The binding site on this bacterial carrier domain-containing protein posed a problem of mixed chemistry. Its helices and loops offered a largely hydrophobic surface, interrupted by serine and acidic side chains. A binder had to cover the nonpolar groups without burying a polar one that lacked a partner.

Target sequence: MVASTTVCGSTSWRRSTRKSEMQGATDLQGRITRLFADRLNLEIPSAETDLFETGALDSMGFVELLAQLEREFRVEVALGDIEMDNFRSIARIADFVAARLRVQETA

Starting design, a 72-residue minibinder: QRYEEYFRRLIRLIPRLRKSEPIDVYYERVRKDGREYLILYLIFEENGRTRTLRFIYEVEDGNLYMIGFEAQ

In silico complex, binder last:
Amino acid sequence: MVASTTVCGSTSWRRSTRKSEMQGATDLQGRITRLFADRLNLEIPSAETDLFETGALDSMGFVELLAQLEREFRVEVALGDIEMDNFRSIARIADFVAARLRVQETA
Amino acid sequence: QRYEEYFRRLIRLIPRLRKSEPIDVYYERVRKDGREYLILYLIFEENGRTRTLRFIYEVEDGNLYMIGFEAQ
């Protein structure tokens, strides 16, 4: 019987995992879902739930949502960004946040 | 129904978003097809230009239900 010998080499590599690797919209959706639960006391059943048609957000909740998004993600919401389609669902909000984060980063 | 306290509370939150207070605020009541609506107007001045944020509500049994908002 031939014994197998494991070659033990010196492995001096440094794995650098950049946090600039793409954070999927699904990851942001999870964070925003938790933001709704923790800050707005709203349990939203899915990322595609229509927040206005269902009545989940009123105007107070909407303004509070925008303030919490700016605080959580360090993004700025301009007046021209304020339209229902941008904030109609958690999925849409995630897309909005992702787009604003990309603009604010230096490439 | 007195909506002014509700709108006053909302307006108090706006500087957290806009970094400035509106230069004018008013609302109008609209009745159409047996339904009652309120439209809140928030007027801002930005770079010498007037910008308007509107909140559109349907009124039901003295309660406001936001059905739309838009900025111009």

All structures and effects on binding were computed, not measured. Each round made changes to the best design so far, the incumbent, and was judged against it. Below, "position" always refers to the binder.

## Round 1: positions 6 and 66

The changes were Y to K at position 6, in the binder's helix, and M to E at position 66, in its fourth strand. The tyrosine had hydrogen-bonded to target D58 and S59 and touched M60, while the methionine lay against target F52, D58 and S59. Computed binding fell sharply. The lysine formed a salt bridge with D58 and the glutamate hydrogen-bonded to S59, but their contacts with M60 and F52 were gone. The new polar bonds probably could not repay the lost hydrophobic packing.

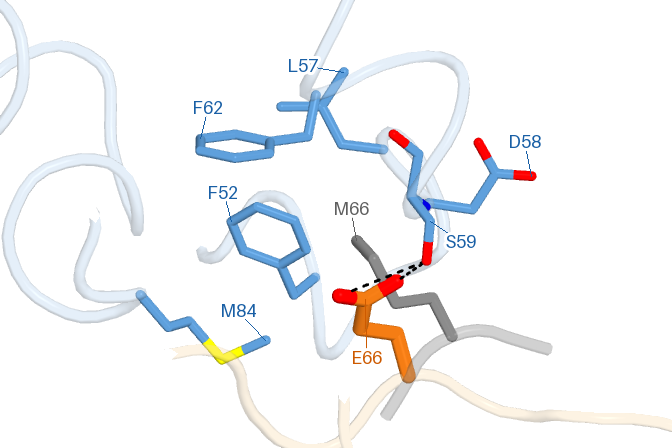
M to E at position 66 near target F52, D58 and S59, with the old side chain gray, the new one orange and target residues blue. Dashes in these pictures mark polar contacts in a single prediction; some don't hold up in repeat predictions, and the text doesn't count them.

## Round 2: positions 9, 17, 67 and 69

Four changes came together: R to L at position 9, L to V at 17, I to M at 67 and F to D at 69. The first three old residues had touched target M60, L66 and, faintly, M84. The phenylalanine had reached target F52, F62, I82, E83 and M84. By the model, this variant was far less likely to bind, and it had no reliable placement on the target. A charge replacing that well-surrounded ring was the likeliest cause, though it was not tested alone.

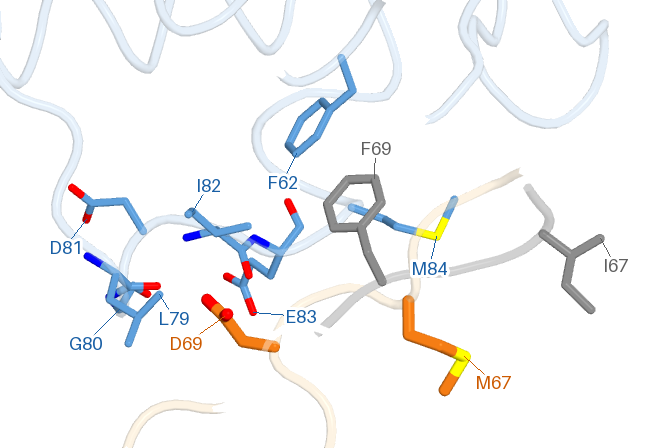
F to D at position 69 and I to M at 67, overlaid on the earlier pose near target F62, I82 and M84.

## Round 3: positions 17 and 55

L to Q at position 17 replaced a helix residue resting on target L66, and F to L at position 55 replaced a third-strand ring against target S59 and F62. Computed binding went down. The glutamine still met L66, but the leucine made no lasting contact. An amide may have suited the nonpolar patch poorly, and leucine may have been too short to replace the ring.

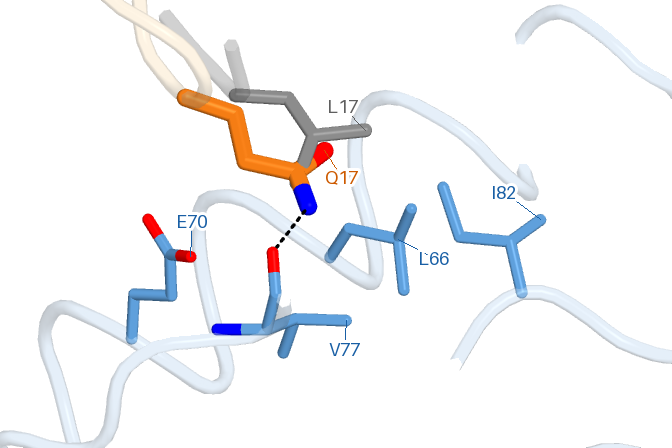
L to Q at position 17 beside target L66 and E70.

## Round 4: positions 16 and 18

At the end of the helix came R to H at position 16 and R to Y at 18. The first arginine had formed a salt bridge with target E64, and the second had leaned on target L79. The model made this design less likely to bind. Tyrosine kept the L79 contact, but the shorter, mostly neutral histidine lost the salt bridge, which may explain the decline.

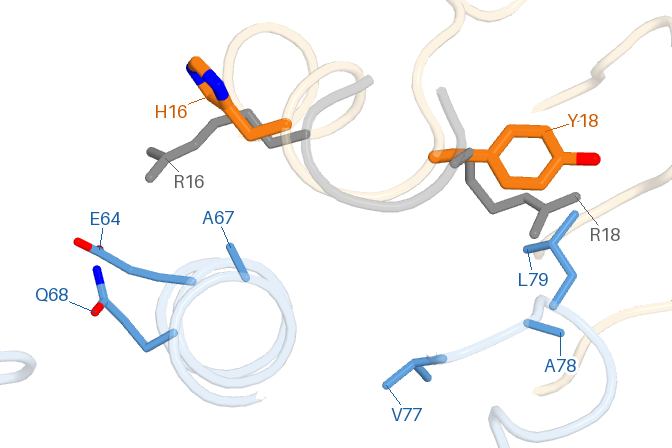
R to H at position 16 and R to Y at 18 near target E64 and L79.

## Round 5: positions 10 and 66

L to F at position 10 altered a helix residue touching target S59, M60 and V63. M to L at position 66 altered the strand residue against target F52, D58 and S59. Computed binding rose, and both changes entered the incumbent. Phenylalanine kept the same partners, perhaps covering them more fully, while the new leucine traded S59 for hydrophobic M84. The binder's F69 also gained a backbone hydrogen bond to target M84.

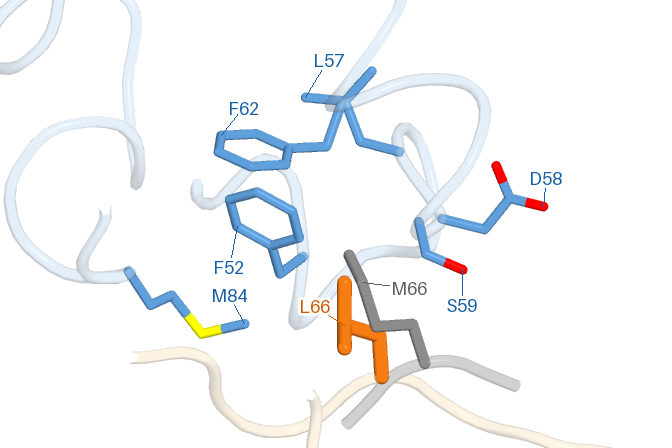
M to L at position 66 among target F52, D58, S59 and M84.

## Round 6: positions 17, 18, 69 and 70

The helix received L to V at position 17 and R to L at 18, where the old residues had touched target L66 and L79, respectively. The fourth strand received F to M at 69, amid target F52, F62, I82, E83, M84 and F87, and E to R at 70, which had grazed target I82 and E83.

The result was more likely to bind, by the model, and all four changes were kept. Valine added a contact with A67, leucine met I82, and methionine retained the backbone bond to M84 and every partner but F87. The arginine only brushed I82. Better hydrophobic fit may have helped, as may removing an acid near E83, but no single change could be credited.

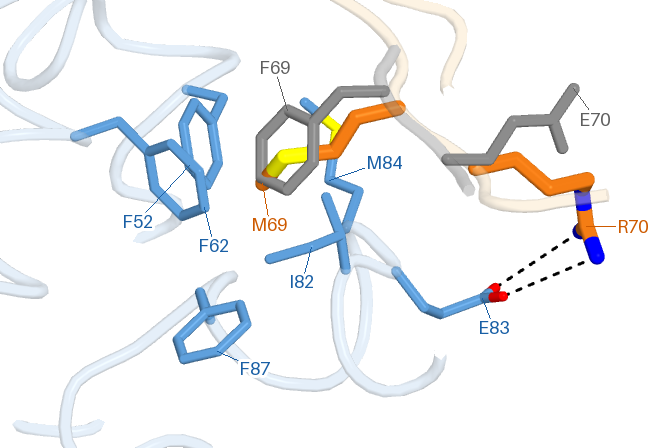
F to M at position 69 and E to R at 70 near target F52, F62 and I82 to M84.

## Round 7: positions 10 and 55

Two rings were changed: F to Y at position 10, over target S59, M60 and V63, and F to L at 55, against target F62 and I82. Computed binding dropped steeply. Tyrosine kept the same neighbours, whereas leucine lost both and merely grazed S59. As in round 3, shortening position 55 probably left a gap, although burying the tyrosine hydroxyl could also have been costly.

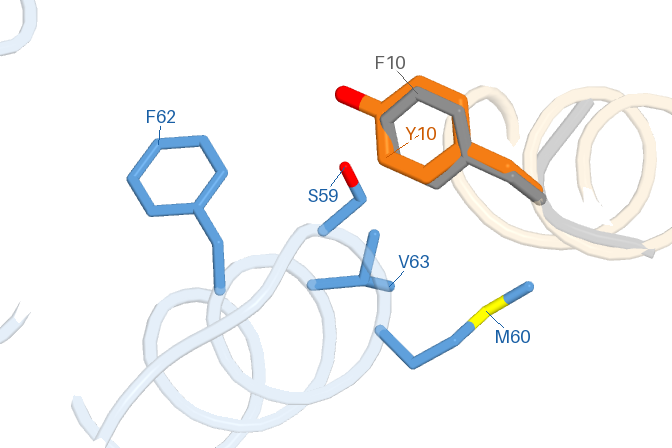
F to Y at position 10 beside target S59, M60 and V63.

## Round 8: positions 44 and 69

F to Y at position 44 affected a second-strand contact with target L79. M to W at position 69 affected the residue nestled among target F52, F62, I82, E83 and M84. The variant was much less likely to bind, and the model could not settle on a pose. Tryptophan may have been too bulky for a space that accepted methionine and phenylalanine, though the tyrosine could have contributed.

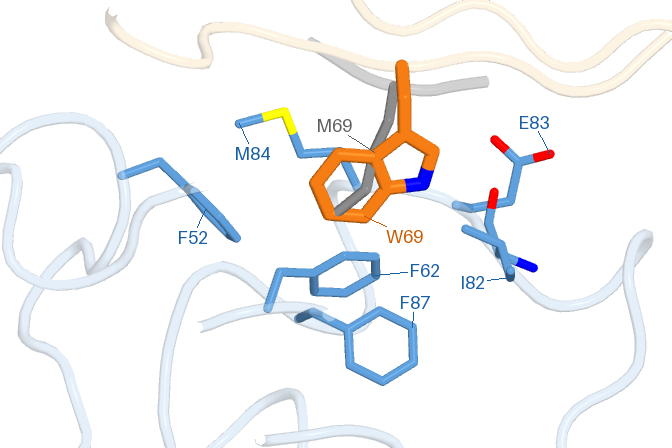
M to W at position 69 among target F52, F62, I82 and M84.

## Round 9: positions 30 and 70

The changes were V to I at position 30, a first-strand site with no regular target contact, and R to M at 70, which had just brushed target I82. Computed binding went up, making this the incumbent. Isoleucine stayed clear of the target, and methionine only grazed I82 and E83, so their own contacts did not explain the gain. Elsewhere, binder Y6 regained a hydrogen bond to target D58, and binder L13 and L18 met target V63 and L79, respectively.

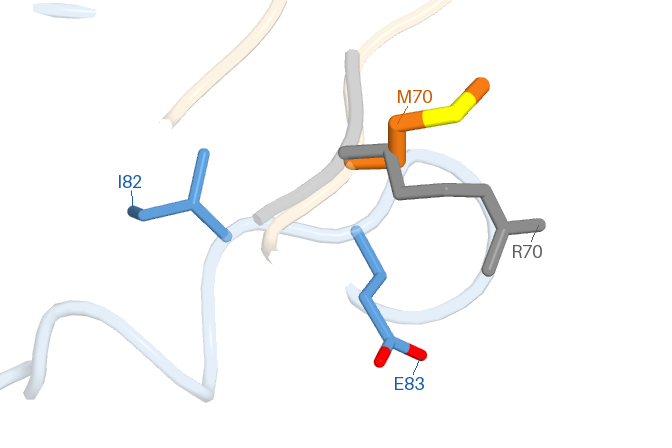
R to M at position 70 near target I82 and E83.

## Round 10: positions 14 and 70

I to L at position 14 changed a helix residue touching target F62 and V63, while M to R at 70 restored arginine on the fringe of target I82 and E83. Computed binding hardly moved, and the incumbent stayed. Leucine kept only V63, and arginine made the same faint contacts as methionine. Both substitutions seemed tolerable, unless their effects cancelled.

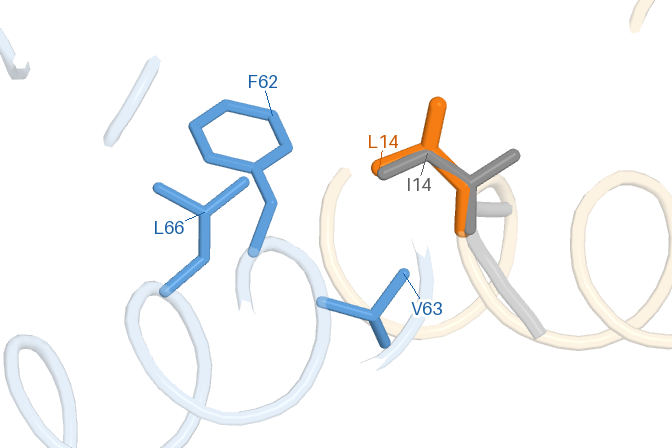
I to L at position 14 near target F62, V63 and L66.

## Round 11: positions 20 and 57

S to K at position 20 changed a loop residue with no steady partner, and Y to H at 57 changed a third-strand residue hydrogen-bonded to target S59. By the model, binding became far less likely. Yet histidine kept the bond, and lysine reached target L79. Binder L13 and V17 lost target V63, and binder L18 lost L79, hinting at a shifted helix, but the contacts did not fully account for so large a fall.

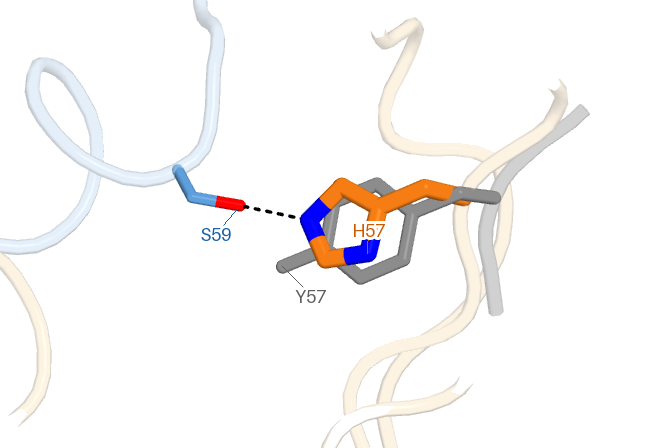
Y to H at position 57 beside target S59.

## Round 12: positions 13, 18, 66 and 68

This round combined L to M at position 13, L to I at 18, L to A at 66 and G to Y at 68. The three leucines had touched, in order, target V63, the L79 and I82 pair, and F52; the glycine had skimmed target M84. Computed binding went far down. Methionine and isoleucine kept the old partners, and tyrosine still only skimmed M84, but alanine scarcely reached F52. A cavity there was a plausible cause, alongside the loss of target I82 by binder F55 and M69.

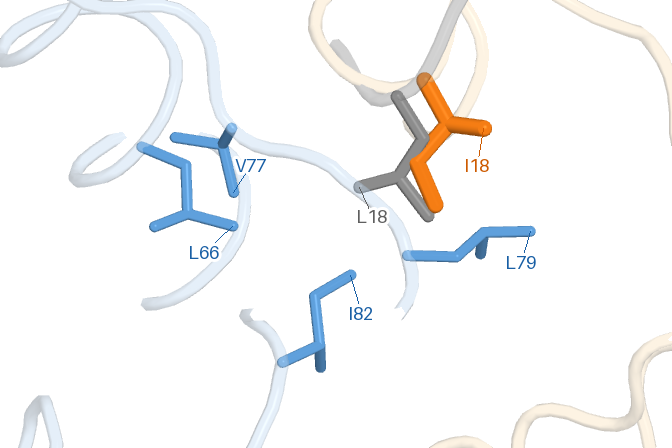
L to I at position 18 near target L79 and I82.

## Round 13: positions 17 and 19

V to Y at position 17 enlarged the residue against target V63, L66 and A67. K to N at 19 replaced a loop residue that formed a salt bridge with target E70. The model judged this pair less likely to bind. Tyrosine kept the valine's partners, but asparagine had none. The missing salt bridge may have mattered, and the larger ring may have displaced nearby packing.

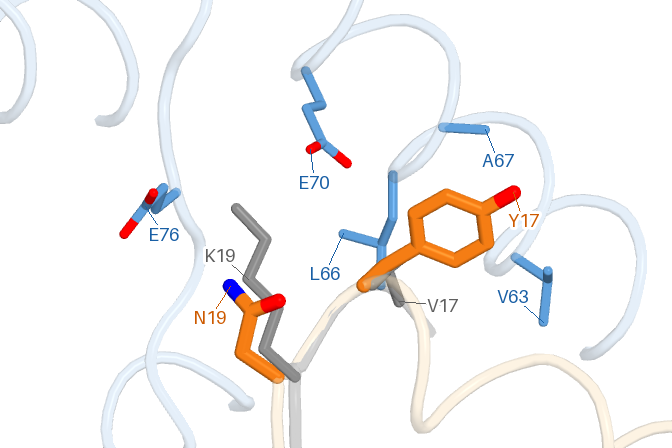
V to Y at position 17 and K to N at 19 near target L66, A67 and E70, with the old binder overlaid on the new pose.

## Round 14: positions 17 and 69

Two starting residues returned through V to L at position 17 and M to F at 69. Valine had touched target V63, L66 and A67, and methionine target F52, F62 and I82 to M84. Computed binding declined. Those contacts survived and phenylalanine added F87, but binder Y6 lost its hold on target D58 and M60. At least one of the smaller residues apparently let the whole interface sit better.

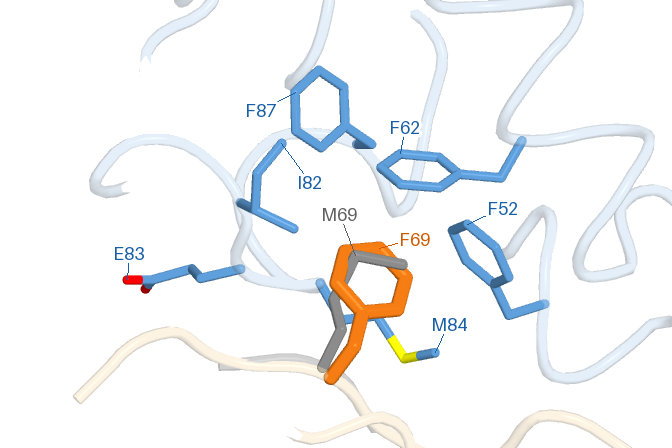
M to F at position 69 among target F52, F62, M84 and F87.

## Round 15: positions 9 and 51

R to N at position 9 and R to V at 51, in the third strand, replaced arginines lying against target M60 and L79, respectively. The design was about as likely to bind as before, by the model, and was not adopted. Valine kept L79, while asparagine only grazed M60. Neither arginine had formed a salt bridge with the target, which may be why they could be spared.

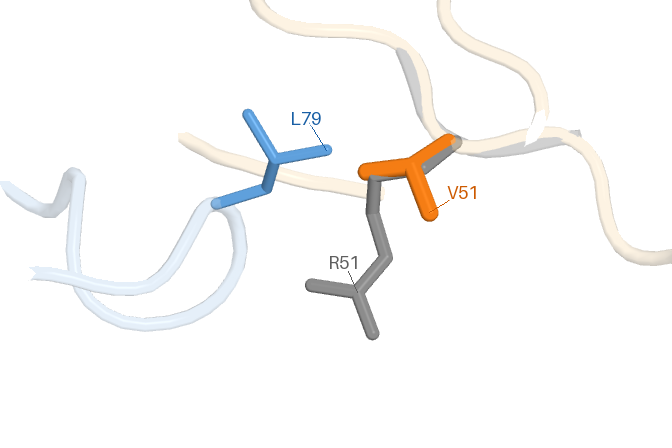
R to V at position 51 beside target L79, with the old binder overlaid on the new pose.

## Round 16: positions 66 and 67

In the fourth strand, L to F at position 66 changed the contact with target F52, and I to V at 67 changed a residue grazing target M84. Computed binding held roughly level, leaving the incumbent in place. Phenylalanine kept F52 and added D58, S59 and M84, and valine remained peripheral. The site evidently had room for a ring, though its extra contacts may have been offset by those that binder L13 and F55 lost.

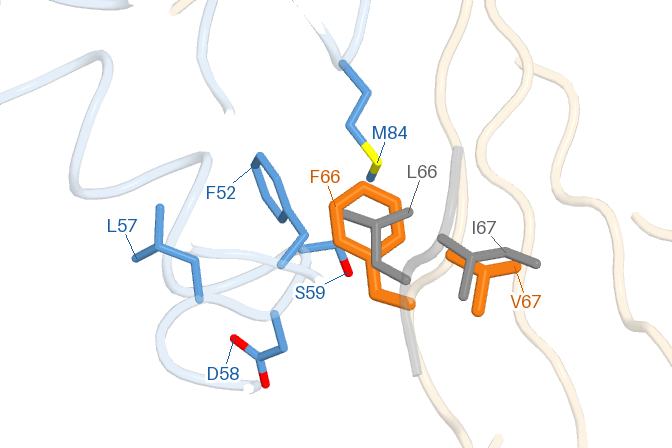
L to F at position 66 and I to V at 67 near target F52, D58 and M84.

## Round 17: positions 9 and 17

R to M at position 9 replaced a residue against target M60, and V to E at 17 replaced one against target V63, L66 and A67. Down went computed binding. Methionine kept M60, but glutamate lost V63 and sat near target E70. Since position 9 had seemed tolerant in round 15, repulsion between the two acids was the likelier cause.

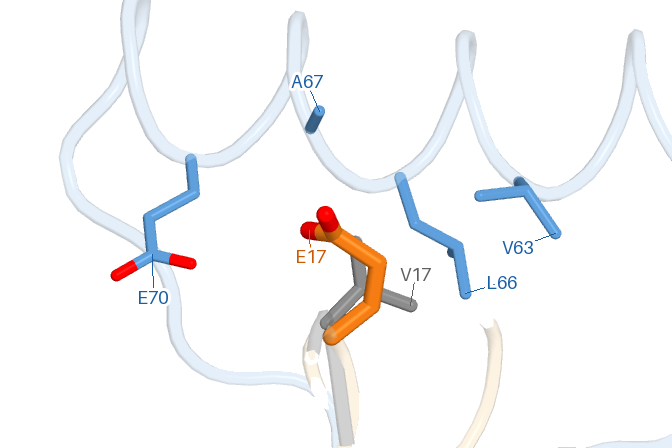
V to E at position 17 near target V63, L66, A67 and E70.

## What the target asks of a binder

The best design came from round 9. By the model, it was far more likely to bind than the start and had a well-defined interface. Its new residues were F10, V17, L18, I30, L66, M69 and M70.

Final sequence: QRYEEYFRRFIRLIPRVLKSEPIDVYYERIRKDGREYLILYLIFEENGRTRTLRFIYEVEDGNLYLIGMMAQ

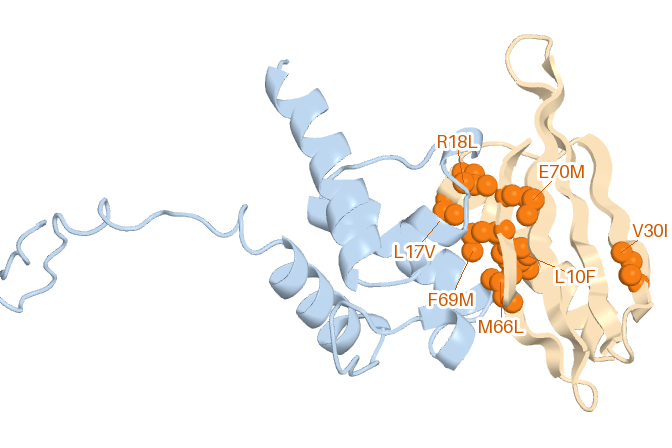
The final complex, with the target pale blue, the binder pale orange and side chains that differ from the start as orange spheres.

The predictions favored a hydrophobic centre of carefully matched size, although changes always came in groups, so each preference remained an inference. On the binder's helix, that meant phenylalanine at position 10 and aliphatic residues at 13, 14, 17 and 18, covering target M60, F62, V63, L66, L79 and I82. On its strands, it meant phenylalanine at 55 against target F62 and I82, leucine or phenylalanine at 66 against F52, and methionine at 69, with its backbone bonded to target M84. Around this centre, the predictions favored binder Y6 and Y57 bonding to the target's D58 and S59 region, and binder K19 pairing with target E70.

The changes to avoid, by the same predictions, were acids at positions 17, 66 and 69, shrinking 55 to leucine or 66 to alanine, and crowding 69 with tryptophan.